Antibody Fv variants against the ribonuclease 3 DRBM domain

The target was the DRBM domain of ribonuclease 3 from Anaplasma marginale.

Target sequence: DPKTALQEWVQGRGWAMPLYKLVSKSGPEHKPVFAVEVSIQEHGNVLGTGSSKKLAEQEAAKLMLKKITE

Starting Fv, with heavy and light chains each numbered sequentially: VH: EVKLVESGGDLVKPGGSLKLSCAASGFTFSDYDMSWVRQTPDKRLEWVATIRDNGNDKYYPDSVKGRFTISRDNAKNTLYLQIDSLKSEDTAIYFCARAEVLNSFDYWGQGTSVTVSS VL: DIVMTQSPATLSVTPGDRVSLSCRASQTVTLTLHWYQQKSHESPRLLIKFAQNLESGIPSRFSGSGSGSDFTLSINSVEPEDVGVYYCQNGYGSTPTFGGGTKLEIK

A model of the two together, with the target as the first chain:
């Protein structure tokens, strides 16, 4: 689970906990698209999208992990 | 495979009218907002219209409001742009674009050329 | 409307160079900034959305950074096929607006 992986990664480094914010919900009611921002104080932010708020959070966490581990 | 094909561009005189079409395939057309974006001869890009997936909400910049009408026929997978009271500054290549979340345009057609000349 | 200003207007480079293209917004657009590439005689192609999210199929040499009003598109090793015009686009507010473009060319 990318959210758990991100949390463990930042805890291991003493960084602030990731914060998730819903930015947008769009698309038709039967196929919504959610956009979620994850931010880590002093270490940046990224947007992820998905068909549910949970999936968008998972995508945002995956993208943040990729960003901070490169 | 997502495909967007524009047609209807022509050479017209100032004050004239033109209707552009965009045939969509490879995706569920009725699930997406659709937009028109034009490229003027100096290569600048300008958004000119967006229509919501169900056809009920339409958006335009002030520069074209009142002259341009976007519409869609979800049964025919077709997007339209009616352009009235054409001016020389409307000369451009008009692209059909699929709109995604937060106004990203993830697929574009090849464009159709509109020239307004006396 | 939010004015998007790109610099430089033209960038002449040698293959293998690392380059950075600047995009500035007249007011904050948060992360809602997208980058497009347009090659000669082609339509624009979405490269990066939300300032830093690389679209599927785009080479990893492309990256984006920035938030708020100041954004950068980077190519870490320019290839000859990267020649074209690069546009940034504000997706924030109700009126999407594009920058004037940066033309990337090979010396």
């Amino acid at each position: 689970d990318p959210k758990t992986a991100l949390q463990e990664w930042v805890q291991g480094r003493g960084w602030a906990m990731p914060l998730y914010k819903l930015v947008s919900k769009s698309g038709p009611e039967h196929k919504p698209v959610f956009a979620v921002e994850v931010s880590i104080q002093e270490h940046g932010n990224v947007l992820g999208t998905g068909s549910s708020k949970k999936l968008a959070e998972q995508e945002a966490a995956k993208l943040m992990l990729k960003k901070i581990t490169e | 495979e997502v495909k967007l094909v524009e047609s209807g561009g022509d050479l017209v005189k100032p004050g004239g009218s033109l209707k552009l079409s965009c045939a969509a395939s490879g995706f569920t057309f009725s699930d997406y907002d659709m937009s028109w974006v034009r490229q003027t001869p100096d290569k600048r890009l300008e958004w000119v219209a967006t229509i919501r997936d169900n056809g009920n909400d339409k958006y335009y910049p002030d520069s074209v409001k009142g002259r341009f009408t976007i519409s869609r026929d979800n049964a025919k997978n077709t997007l339209y742009l009616q352009i009235d009271s054409l001016k020389s500054e409307d000369t451009a290549i008009y692209f059909c674009a699929r709109a995604e979340v937060l106004n990203s345009f993830d697929y574009w057609g090849q464009g159709t050329s509109v020239t307004v000349s006396s | 409307d939010i004015v998007m200003t790109q610099s430089p207007a033209t960038l002449s480079v040698t293959p293998g160079d690392r380059v950075s293209l600047s995009c500035r917004a007249s007011q904050t657009v948060t992360l809602t900034l997208h980058w497009y590439q347009q090659k000669s005689h082609e339509s624009p192609r979405l490269l990066i959305k939300f300032a830093q999210n690389l679209e599927s199929g785009i080479p990893s040499r492309f990256s984006g950074s920035g938030s708020g009003s100041d954004f950068t598109l980077s190519i870490n090793s320019v290839e000859p096929e990267d020649v074209g015009v690069y546009y940034c686009q504000n997706g924030y507010g109700s009126t999407p607006t594009f920058g004037g473009g940066t033309k990337l060319e090979i010396k």

All structures and effects on binding were computed from predictions of the interface, and none was measured.

Variant 1. Light F50R put arginine in place of a CDR-L2 phenylalanine that lay against target strand residues L47 and T49. Predicted recognition of the target was far poorer than in the working design, at this point the starting Fv. The variant could not be placed reliably on the target. A flat aromatic ring probably covered the leucine and threonine side chains in a way that a flexible, charged residue could not.

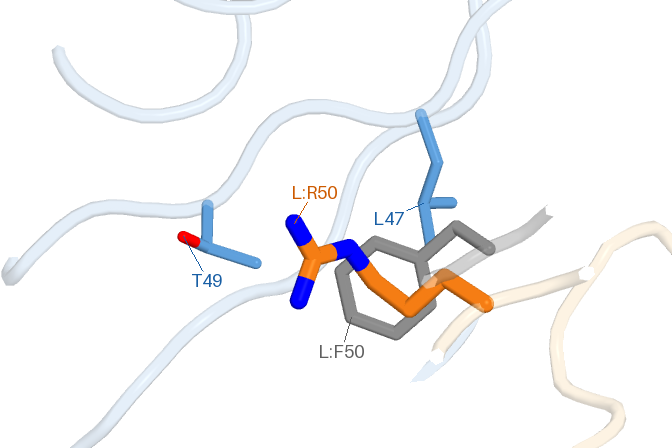
Light F50R beside target L47 and T49, with the old side chain in gray, the new one in orange and target residues in blue. Dashes in these pictures mark polar contacts in a single prediction; the discussion ignores those that don't recur across predictions.

Variant 2. Light L31Y enlarged a CDR-L1 leucine that rested on target N45, V46 and L47, along the same strand. With this mutation installed, the Fv was predicted to be a far inferior binder. No dependable bound arrangement emerged, so the new contacts were unknown. Leucine may have fitted this largely nonpolar patch closely, leaving little room for a rigid phenol ring.

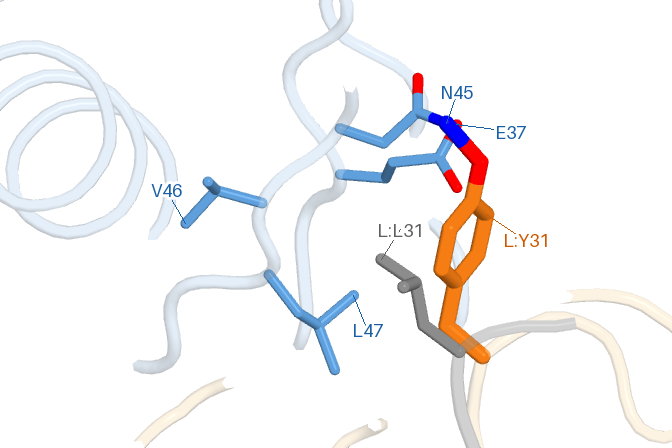
Light L31Y beside target E37, N45, V46 and L47.

Variant 3. Light L31Y + light Q52G paired the same tyrosine with removal of a CDR-L2 side chain. Light L31 had covered target N45 to L47, while light Q52 had touched target V46 and formed hydrogen bonds to the target N45 backbone and to target helix residue K67. In the model, the pair seemed strongly unfavorable to binding when placed in the working design. The position of the Fv on the target was uncertain. Any space opened by glycine evidently failed to rescue the tyrosine, and the glycine's own effect could not be separated out.

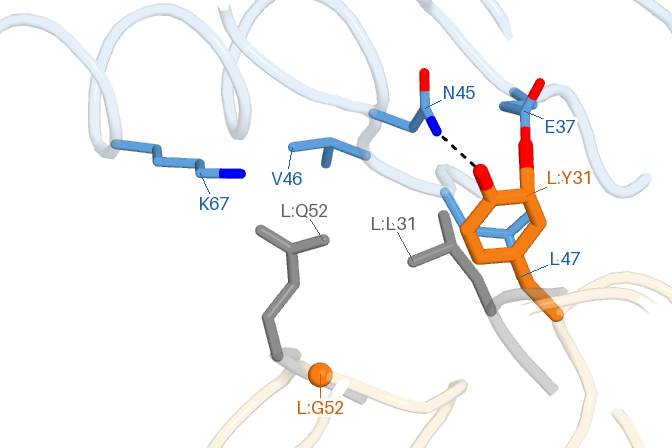
Light L31Y + light Q52G with target E37, N45, V46, L47 and K67.

Variant 4. Heavy N103P changed a CDR-H3 asparagine that had no persistent contact with the target. The variant's computed affinity was much lower than that of the working design. No trustworthy complex was obtained, and direct contacts did not explain the loss. Proline restricts the backbone and lacks an amide hydrogen, so it may have distorted the loop that held heavy V101 against target V33 and heavy L102 against target V23 and S24.

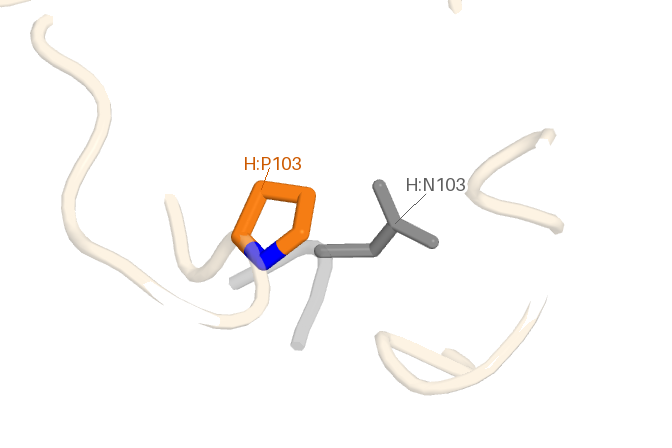
Heavy N103P, with no target residue near enough to be drawn.

Variant 5. Light L31V shortened the leucine lying on target N45, V46 and L47 while keeping the position hydrophobic. According to the prediction, it probably impaired binding severely. The model did not settle on a binding mode. Valine branches closer to the backbone and reaches less far than leucine, which suggested that length and shape mattered here in addition to nonpolar character.

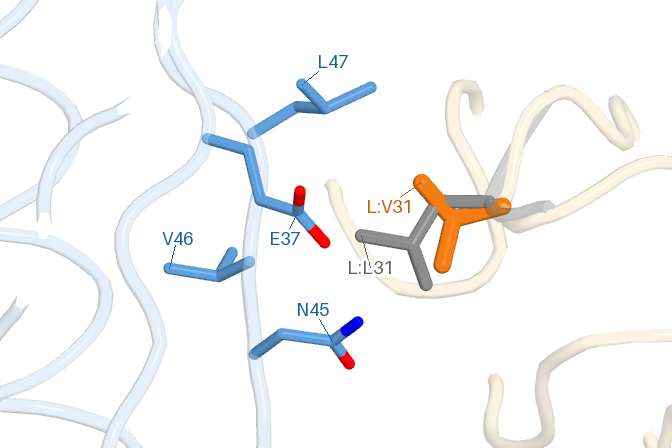
Light L31V, laid onto the earlier design's pose, with target E37, N45, V46 and L47.

Variant 6. Heavy D31H replaced a CDR-H1 aspartate that engaged a target loop, touching P28, hydrogen bonding to H30 and forming a salt bridge with K31. In this variant, modelled recognition of the target was much poorer than in the working design. The complex was too uncertain for new contacts to be assigned. A small carboxylate plausibly suited the target's histidine and lysine better than a bulkier, mostly neutral imidazole did.

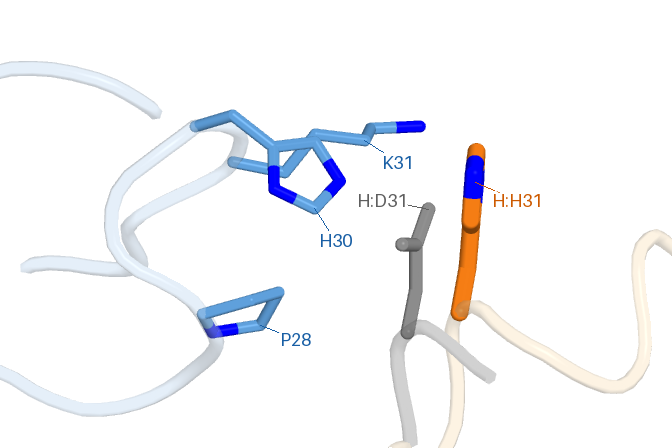
Heavy D31H beside target P28, H30 and K31.

Variant 7. Heavy D53Y + light P96A changed a CDR-H2 aspartate that touched target P28 and a CDR-L3 proline with no regular target contact. With both installed, the Fv was predicted to be a far superior binder, and it became the working design. Heavy Y53 lay across target G27 as well as P28, while light A96 made no lasting contact. Glycine leaves the backbone exposed and proline offers a nonpolar ring, so this stretch of loop probably suited an aromatic face. This variant alone could not divide the credit between the two mutations.

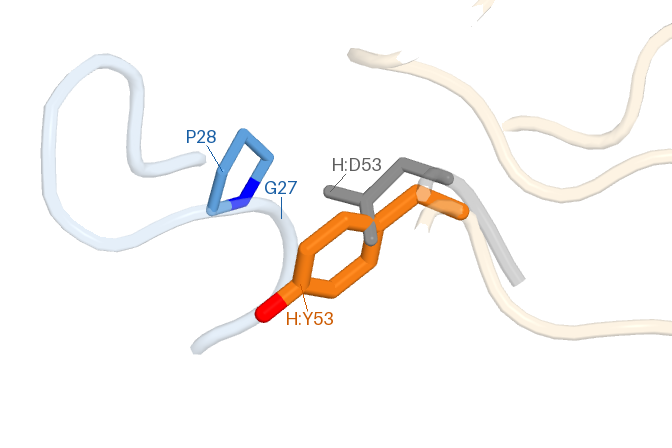
Heavy D53Y beside target G27 and P28.

Variant 8. Light Q52N removed one methylene from the glutamine that reached the target N45 backbone, V46 and K67. Placed in the working design, it seemed highly unfavorable to predicted binding. Light N52 kept the backbone hydrogen bond but lost both target V46 and K67, and a new contact between light L31 and target E37 did not compensate. Since the amide group was retained, the likely problem was reach: glutamine could span the target's strand and helix, whereas asparagine fell short.

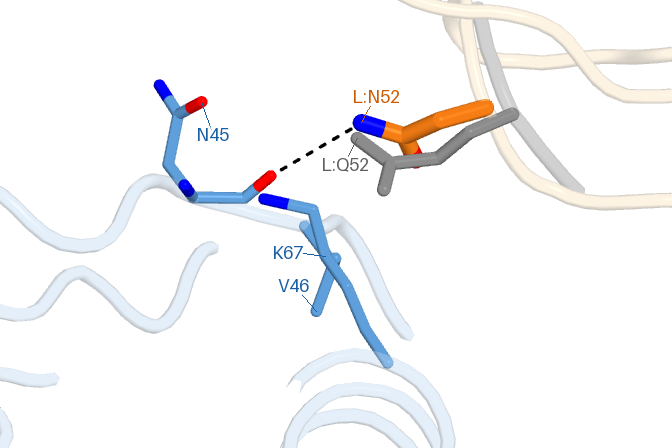
Light Q52N beside target N45, V46 and K67.

Variant 9. Heavy S104A took the hydroxyl from a CDR-H3 serine that made no consistent contact with the target. The variant's predicted affinity was about the same as that of the working design, and the mutation was not kept. The alanine did not engage the target either. Elsewhere, the salt bridge between heavy D31 and target K31 disappeared. Its loss at no evident cost hinted that the value of heavy D31 lay more in its fit against target P28 and H30 than in that ion pair.

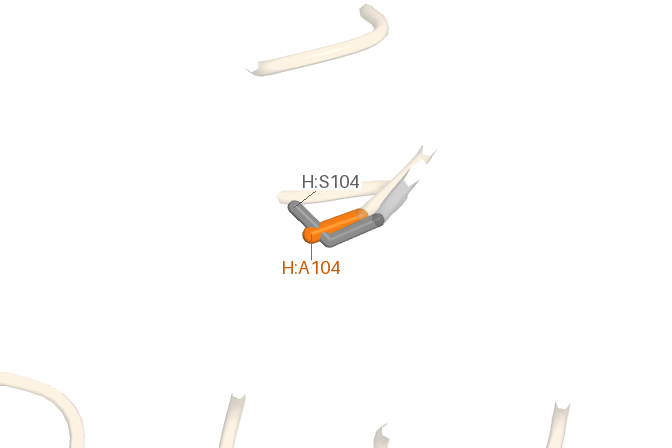
Heavy S104A, with no target residue close enough to be shown.

Variant 10. Heavy Y53V exchanged the tyrosine covering target G27 and P28 for a small, branched hydrophobic residue. Judging by the model, it probably impaired binding relative to the working design. Heavy V53 still touched target P28 but no longer reached G27. A nonpolar side chain was apparently not enough without the breadth of the ring.

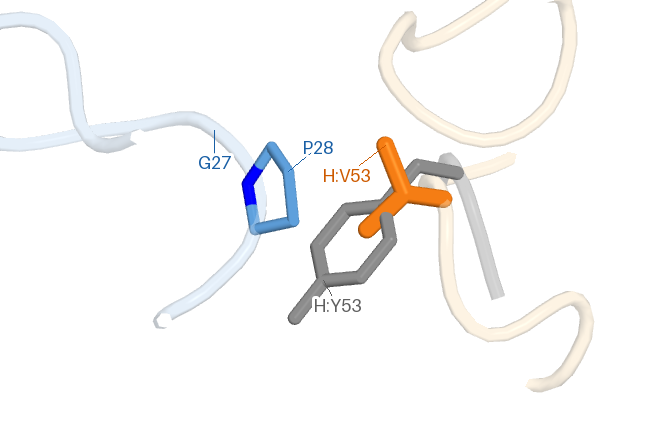
Heavy Y53V beside target G27 and P28.

Variant 11. Heavy Y53D returned the tyrosine on target G27 and P28 to the original aspartate, leaving light A96 in place. Computed recognition of the target was poorer than in the working design. Like valine, aspartate contacted only target P28. This reversion isolated the tyrosine and indicated that it supplied at least part of the gain in variant 7, probably by covering more of the loop. The share due to light P96A remained unsettled.

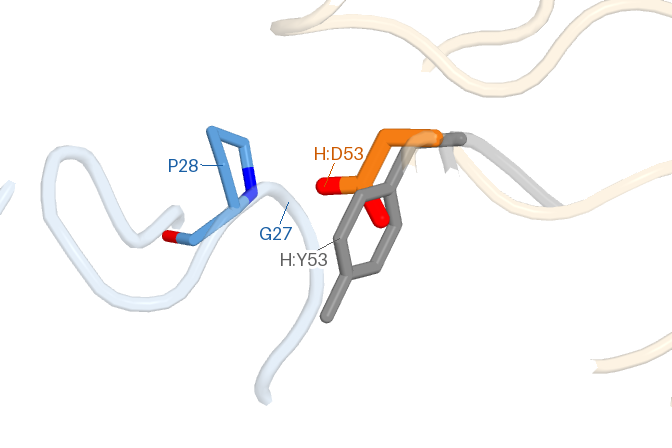
Heavy Y53D beside target G27 and P28.

Variant 12. Light L31Y + light F50L swapped the aliphatic and aromatic characters of two residues that shared target L47. The leucine had also touched target N45 and V46, and the phenylalanine target T49. With the pair installed, the Fv was expected to be a much weaker binder than the working design. No reliable placement on the target was found. The two sites did not appear interchangeable, although light L31Y had already been damaging alone and the effect of light F50L could not be isolated.

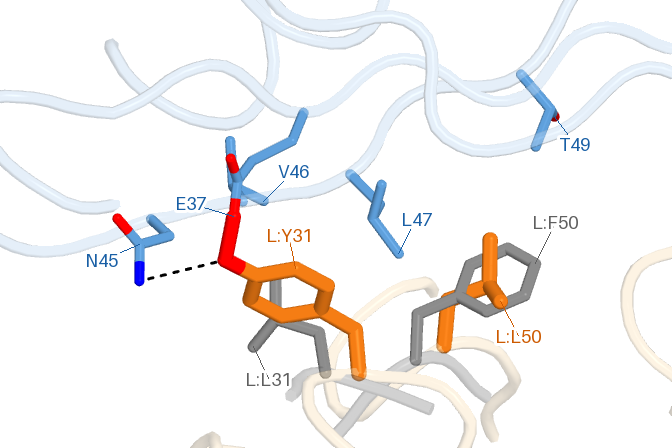
Light L31Y + light F50L with target E37, N45, V46, L47 and T49.

Variant 13. Light G93D added an acidic side chain at a CDR-L3 glycine that had no sustained target contact. In the prediction, the mutation seemed favorable to binding, and it was carried into the working design. Light D93 also formed no stable contact, so the contacts did not explain the gain. A less flexible loop or a longer-range charge effect was possible, but neither was demonstrated.

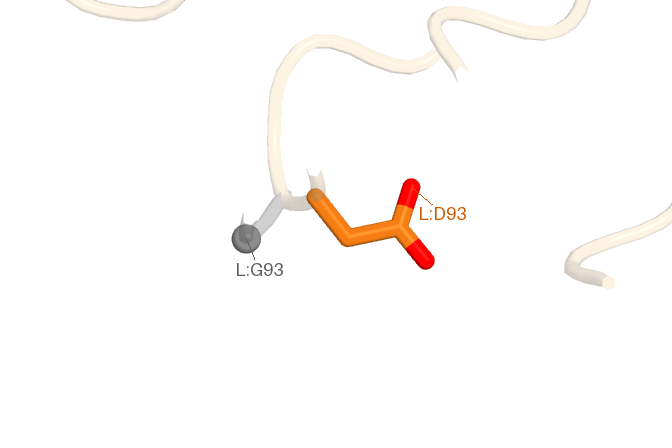
Light G93D, with no target residue near enough to appear.

Variant 14. Light L31K introduced a positive charge where leucine sat against target N45, V46 and L47. The variant's modelled affinity was far lower than that of the working design. Its bound orientation was unresolved, so there was no evidence of a pairing with nearby target E37. Lysine probably fitted the valine and leucine surface poorly, and burying its charge there would have been costly.

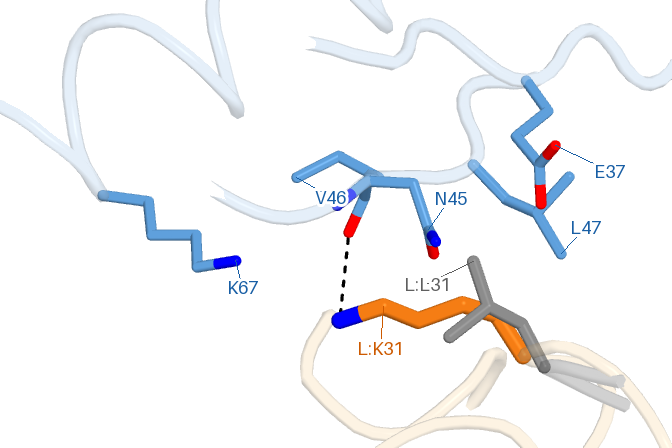
Light L31K with target E37, N45, V46, L47 and K67.

Variant 15. Heavy N54D turned an amide into a carboxylate of similar size at a CDR-H2 position with no persistent target contact. The prediction was that it probably improved binding, and it joined the working design. Heavy D54 gained no regular partner on the target, leaving the result unexplained by contacts. Its neighbor heavy Y53 lay on the target loop that carried K31, so a general electrostatic attraction was one tentative reading.

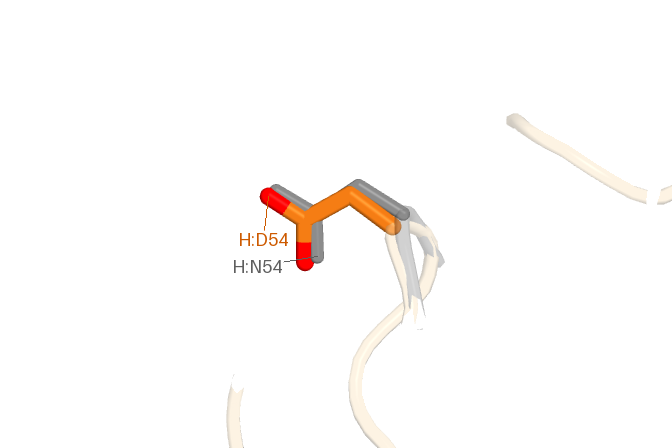
Heavy N54D, with no target residue close enough to be drawn.

Variant 16. Light L31T placed a shorter, more polar residue at the leucine covering target N45, V46 and L47. In this variant, predicted recognition of the target was poorer than in the working design. Light T31 only grazed target E37, N45 and L47, and light Q52 lost both its contact with target V46 and its hydrogen bond to target K67. The leucine may therefore have helped seat CDR-L2 as well as covering the strand. The loss was milder than with valine, but the two were tried in different working designs and could not be ranked directly.

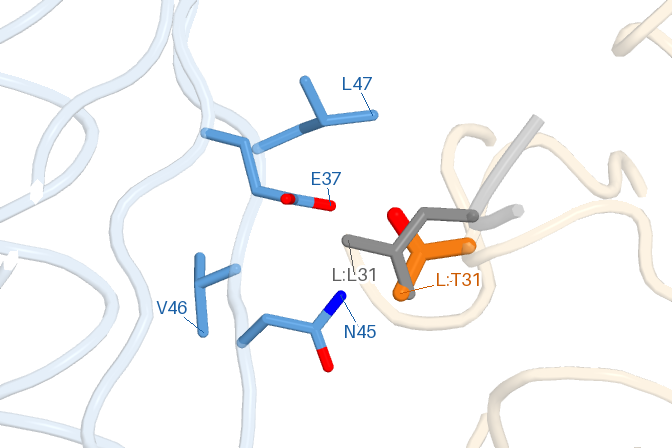
Light L31T beside target E37, N45, V46 and L47.

The best design was variant 15, which carried heavy D53Y + heavy N54D + light G93D + light P96A. It was predicted to bind far better than the starting Fv, and its interface was modelled with confidence.

Final sequence: VH: EVKLVESGGDLVKPGGSLKLSCAASGFTFSDYDMSWVRQTPDKRLEWVATIRYDGNDKYYPDSVKGRFTISRDNAKNTLYLQIDSLKSEDTAIYFCARAEVLNSFDYWGQGTSVTVSS VL: DIVMTQSPATLSVTPGDRVSLSCRASQTVTLTLHWYQQKSHESPRLLIKFAQNLESGIPSRFSGSGSGSDFTLSINSVEPEDVGVYYCQNGYDSTATFGGGTKLEIK

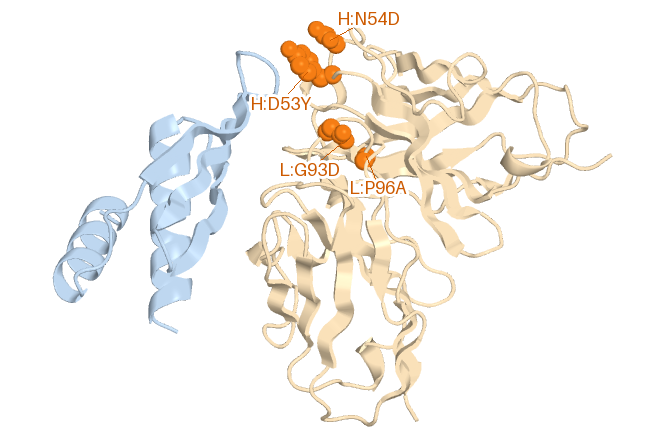
The whole final complex, with the target in pale blue, the binder in pale orange and side chains that differ from the start as orange spheres.

The predictions favored a binder that held the target strand from N45 to T49 with its light chain. This called for a medium-sized aliphatic residue at light L31, the aromatic ring of light F50, and an amide long enough at light Q52 to link the target N45 backbone with target K67. Light N53 hydrogen bonded to the target L47 backbone, and in the final model framework residue light S67 bonded to target N45, although neither position was varied.

On the heavy chain, the predictions favored a broad aromatic residue at position 53 over target G27 and P28, and aspartate at position 31 against target P28 and H30. The salt bridge to target K31 was absent from the final model and appeared dispensable. Heavy V101 and L102, also unvaried, supplied nonpolar contacts to target V33 and V23. Outside the direct contacts, aspartates at heavy 54 and light 93 were favored for reasons that remained unclear. The predictions argued against shorter, bulkier or charged residues at light 31, arginine at light 50, a shortened side chain at light 52, histidine at heavy 31, small residues at heavy 53 and proline at heavy 103.